# Swapping side chains on a minibinder for a DUF3108 protein

The target is a DUF3108 domain-containing protein from Bacteroidales.

Target sequence: MNYDIYFKWGLLMSRAGEASLSFGKATYQGQSASRYRLLFRTVKLFESVYRMRDTMDCYYAPDYSLLFSSKHTHENHYHLMDELTFSYPDRRTSIRSHRYTPTETKIDTTLIVRSGCTFDMLGATFFLRTLDRKKLKTGDAFPMTVAIGKDLVKISCRYQGQAVVERGNIKYRTLHFSVDIYDKAFTQTKAAAELWIGDDDNFIPVKIRSKLKIGYAEVHYRNASGLKAPLHCRIETKR

Starting binder: MSKKKEEKKDAAIFLAMFLENYKELKKKMDKLKKMAKDGSDDEDFKDLLKEVMKYADALIEMADEFIQFLKDNFLQ

All structures and binding effects described here were predicted by computation, and none was measured.

## The binder's two helices

The first candidate combined K5E, K9E, N21G and E65D. The starting binder had no reliable placement on the target, so the old residues had no known partners. Carrying these swaps, the binder was predicted to bind worse than its parent. It remained unplaced, leaving no contacts to explain why.

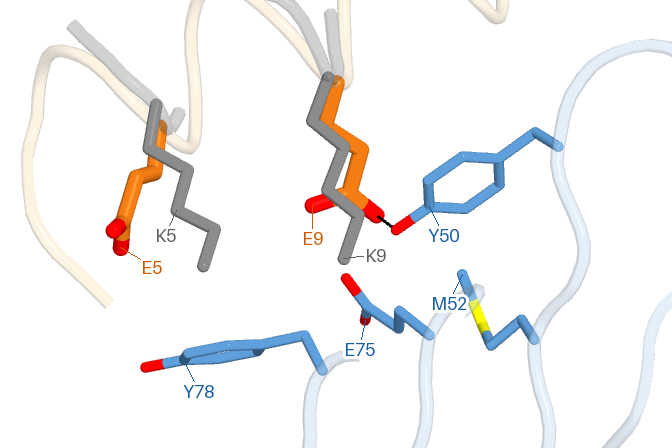
K9E and K5E near target Y50, M52, E75 and Y78, with old side chains gray, new ones orange and target residues blue. Each close-up shows one of several predicted models, with close polar atoms joined by dashes; the text follows the consensus of the predictions, so the two can differ.

Next came A16D and Y55N, one on each helix, again without known partners. Predicted affinity came out behind the parent's. No dependable pose emerged, and the starting sequence stayed.

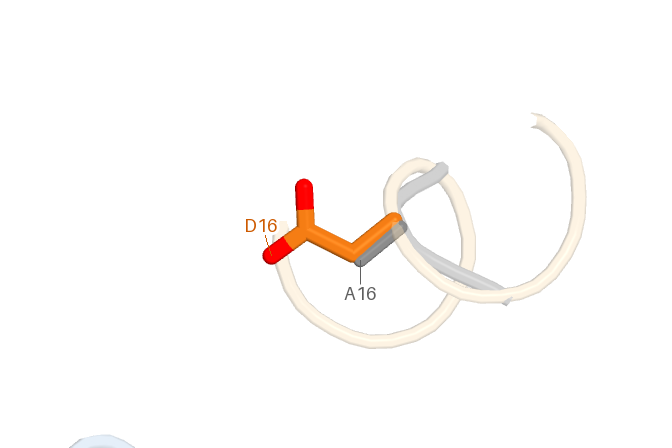
A16D, with the old binder laid onto the new pose and no target residue close enough to draw.

A12L and E20L altered two helix 1 residues, likewise unplaced. The computed verdict was stabilizing, and this became the parent. Binder L12 now rested on target V49 and Y50, and binder L20 on target A16, L45 and F46. Together, the leucines probably gave the helix a greasy face to match this patch.

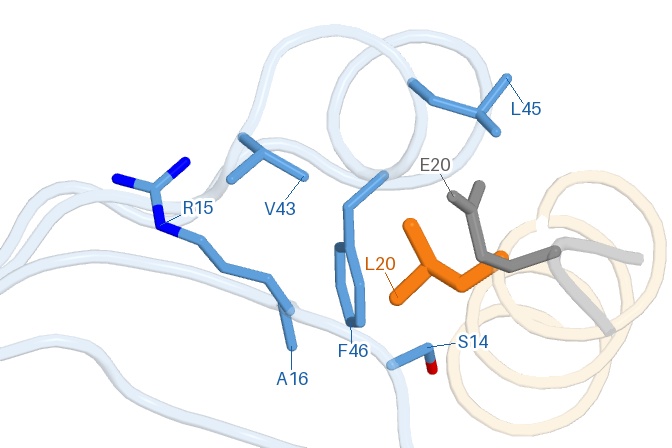
E20L beside target S14, A16, L45 and F46.

## Along the target's L45 helix and L12 strand

L20M changed that second leucine, while Y55R replaced a helix 2 tyrosine lying against target L12. There was reason to expect neither stronger nor weaker binding, and the parent stayed. Methionine kept target L45 and F46, while arginine only grazed target L12. New packing by binder I13 and F69 may have compensated.

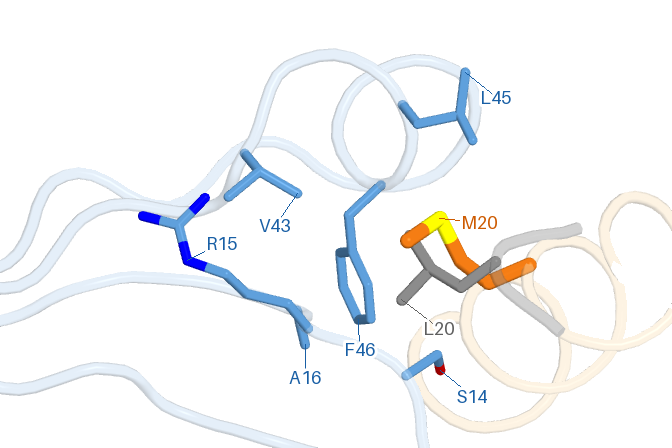
L20M among target S14, A16, L45 and F46.

Another candidate made N21M, K23W, K54R and L59Y. Binder N21 had touched target L12 and hydrogen-bonded to target S14. K23 lay on target L45, while K54 and L59 brushed target L11 and L12, respectively. With these swaps, the modelled binder bound like its parent, which was kept. Methionine spread across target F7, L12, M13 and S14, perhaps trading the hydrogen bond for packing of similar worth.

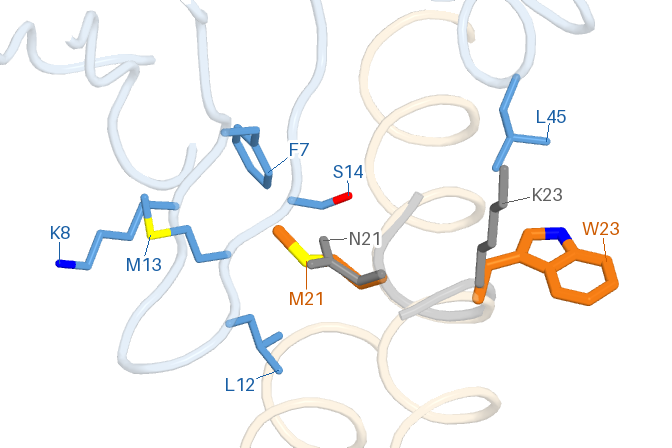
N21M and K23W with target F7, L12, M13, S14 and L45.

L12K and L15V replaced two binder leucines touching target V49, the first also touching Y50. Predicted affinity came out even, so neither was adopted. Both replacements kept those partners, suggesting that lysine's hydrocarbon stem could stand in for leucine here.

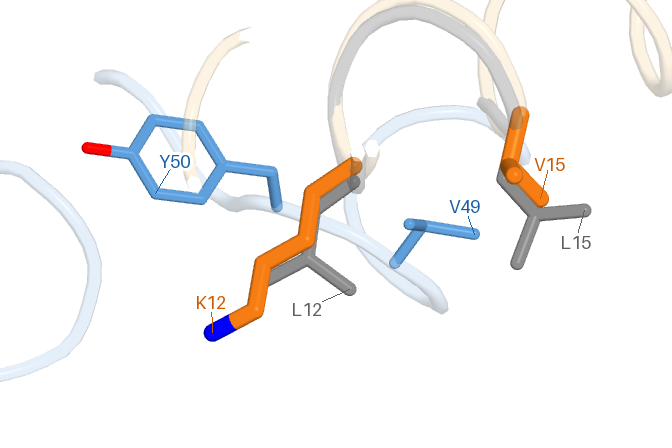
L12K and L15V beside target V49 and Y50.

## Around target W9 and Y50

K54L and M62F changed helix 2, where K54 skimmed target L11 and M62 nestled against target F7, W9 and L12. The pair was predicted to stabilize binding and was carried forward. Both positions kept their partners, and phenylalanine plausibly suited the aromatic cluster better, though its effect was not isolated. Binder E6 also gained a salt bridge to target K213, I13 reached target F46, and Y55 hydrogen-bonded to the backbone of target M13.

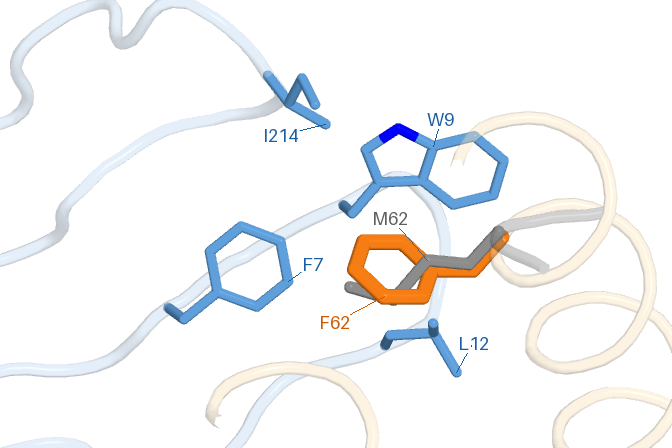
M62F among target F7, W9, L12 and I214.

K9F and Y55I followed. Binder K9 had leaned on target Y50 and formed a salt bridge with target E75, while Y55 held target L12 and the M13 backbone. The model gave reason to expect far weaker binding, and the pair was dropped. No reliable pose remained. Neither replacement could make the old polar bonds, which may have contributed.

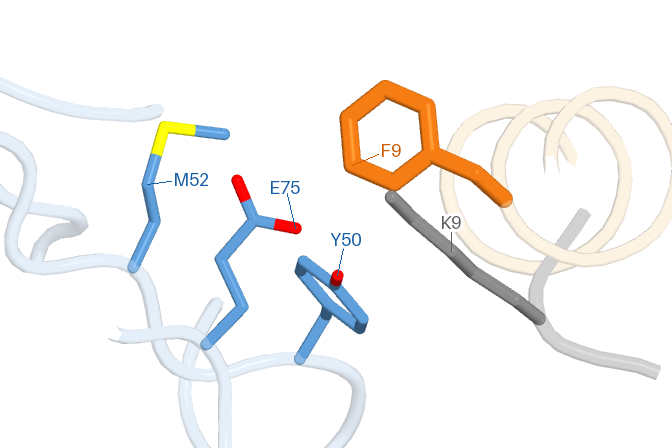
K9F near target Y50, M52 and E75.

## Helix 1 between target S14 and V49

L15S and L20D put polar groups where binder leucines had touched target V49 and target A16, L45 and F46, respectively. So changed, the binder was predicted to bind like the parent, which stayed. Serine had no lasting contact, but aspartate hydrogen-bonded to target S14. That bond and new packing by binder I13, F14 and M17 may have offset the losses, including the E6 salt bridge.

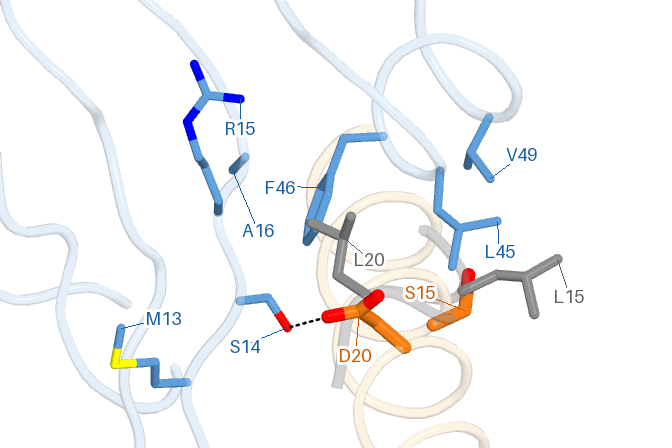
L20D and L15S with target S14, L45, F46 and V49.

L15Y and L20H placed rings at the same two leucine sites. Computed affinity fell behind the parent's, and both were discarded. Tyrosine still touched target V49, and histidine hydrogen-bonded to target S14. Binder E6 lost its salt bridge and I13 left target F46, but the contacts did not clearly explain the decline.

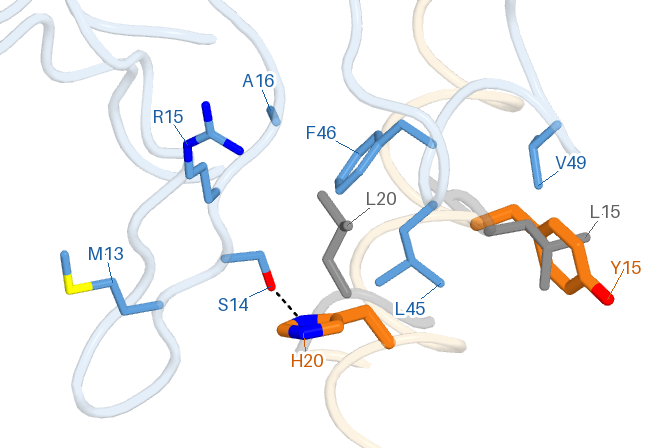
L20H and L15Y with target S14, L45, F46 and V49.

## Across both helices

L15K and E65P replaced binder residues resting on target V49 and W9, respectively. The predicted effect was heavily destabilizing, so the parent stood. The binder could no longer be placed with confidence. Proline interrupts a helix's backbone hydrogen bonds and was the likelier cause, though lysine could not be cleared.

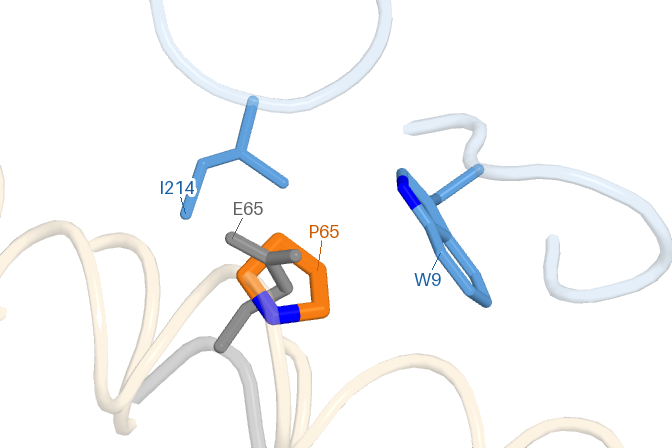
E65P near target W9 and I214.

K9Q, N21R, E24D and L54Y came together. Binder K9 had engaged target Y50 and E75, N21 target L12 and S14, and E24 target S14, while L54 just reached target L11. Much weaker binding was expected, and the set was rejected. The pose became uncertain. Losing lysine's charge or crowding the strand with arginine might have mattered, but four swaps left the cause open.

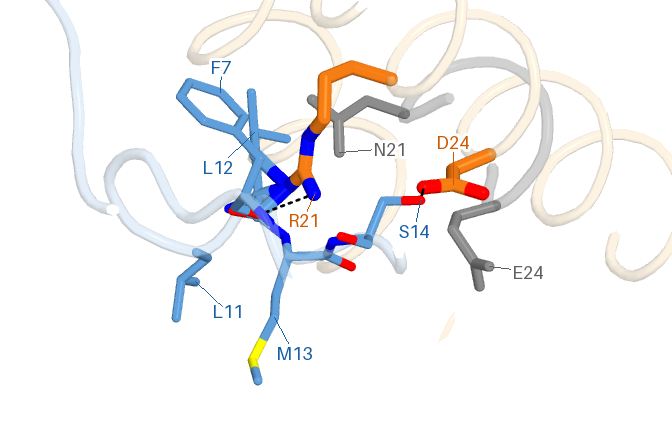
N21R and E24D near target L12, M13 and S14.

L19Y enlarged a binder residue that grazed target L45 and V49, while F62L removed the ring against target F7, W9 and L12. The modelled binder bound worse than its parent, which was retained. Tyrosine settled on target V49, leucine lost target F7, and both salt bridges to target K213 disappeared. This was consistent with position 62 preferring a ring, although L19Y might also have contributed.

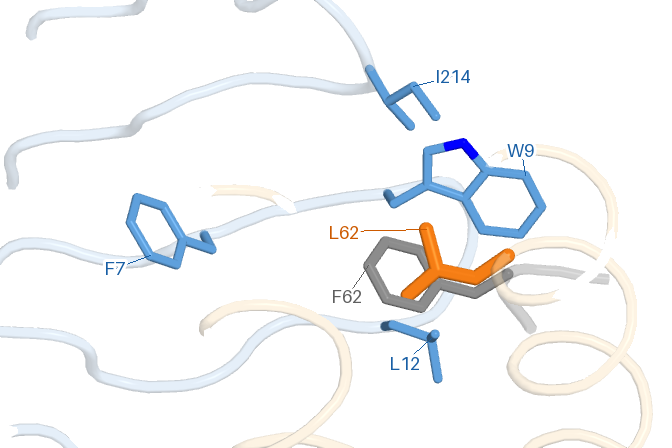
F62L among target F7, W9, L12 and I214.

L15M and L59Y changed binder leucines lying on target V49 and L12, respectively. Predicted affinity was level with the parent's, and neither was kept. Both new side chains only brushed those partners, suggesting that close packing at these sites mattered little.

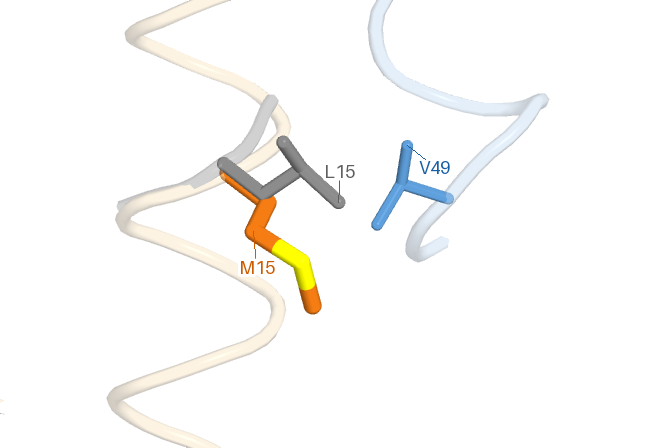
L15M beside target V49.

## The target's L11 and I214 loops

One candidate combined F14Y, L20D, Y55F and A58D. Binder F14 had rested on target I214, and L20 on target A16, L45 and F46. Y55 and A58 both touched target L12, with Y55 also bonding to the M13 backbone. The computed verdict was stabilizing, making this the parent.

Binder Y14 and D58 formed hydrogen bonds to the backbones of target I214 and L11, respectively. Binder D20 bonded to target S14, and F55 covered target L11 and L12. Exposed loop backbone offers polar partners, so the new bonds probably helped outweigh the lost E6 salt bridge and Y55 bond. No single swap could take credit, and L20D had earlier appeared in a neutral pair.

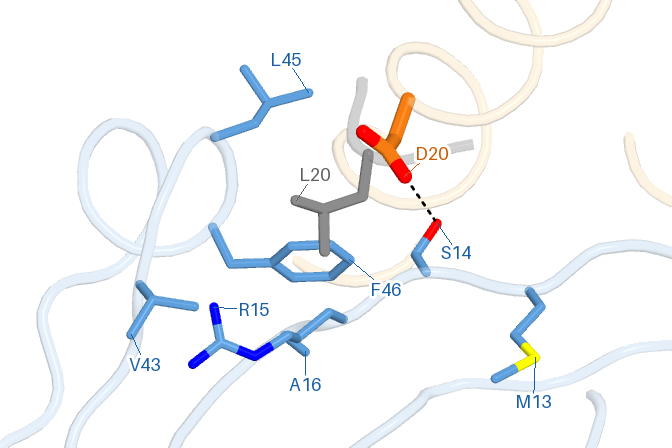
L20D with target S14, A16, L45 and F46.

I13F and A16I enlarged two helix 1 residues. Binder I13 had touched target F7 and F46, and binder A16 target L45, F46 and V49. There was reason to expect stronger binding, and both were kept. Phenylalanine added target I214 to its partners, isoleucine held target L45 and F46, and binder E6 regained its salt bridge. The extra bulk probably filled the hydrophobic space more fully.

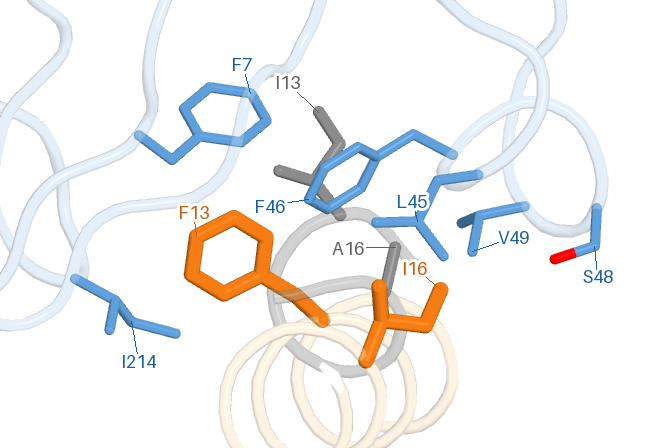
A16I and I13F among target F7, L45, F46, V49 and I214.

## The ends of helix 1

K5E and K37E reversed two binder charges that had no lasting target contact. Carrying them, the binder was predicted to bind like its parent, which stayed. Neither glutamate found a steady partner, which likely explained the indifference.

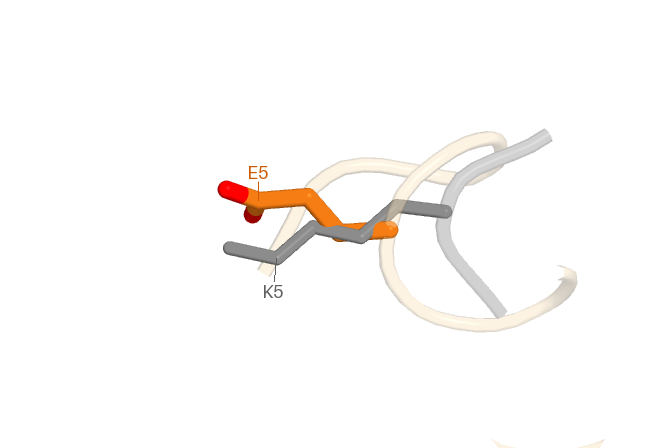
K5E, with no target residue close enough to draw.

## What this target wants

The best design carried A12L, I13F, F14Y, A16I, E20D, K54L, Y55F, A58D and M62F relative to the start. It had a confidently modelled interface and far better predicted binding.

Final binder: MSKKKEEKKDALFYLIMFLDNYKELKKKMDKLKKMAKDGSDDEDFKDLLKEVMLFADDLIEFADEFIQFLKDNFLQ

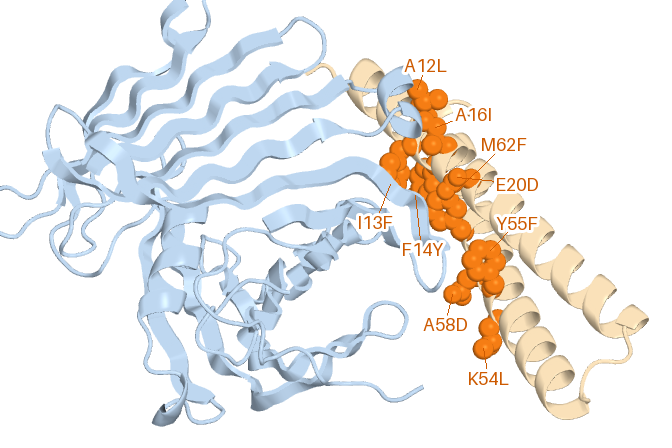
The final complex, with the target pale blue, the binder pale orange and side chains that differ from the start as orange spheres.

The predictions favored a hydrophobic center. On helix 1, binder F13, I16 and M17 together covered target F7, L12, L45, F46 and I214, while binder L12 met target V49. On helix 2, aromatic F55 and F62 covered target W9, L11 and L12.

Around that center, they favored matched polar groups. Acidic binder E6 and D10 paired with target K213, D20 and N21 hydrogen-bonded to target S14, D58 to the target L11 backbone, and E65 to target W9. Binder Y14 packed against target I214, though its hydrogen bond did not persist. Positions 12, 20 and 59 tolerated some variety.

The predictions argued against proline within helix 2, and against replacing binder K9, shrinking F62, or putting asparagine or isoleucine at position 55. Each appeared only alongside other swaps, so these cautions remain inferences.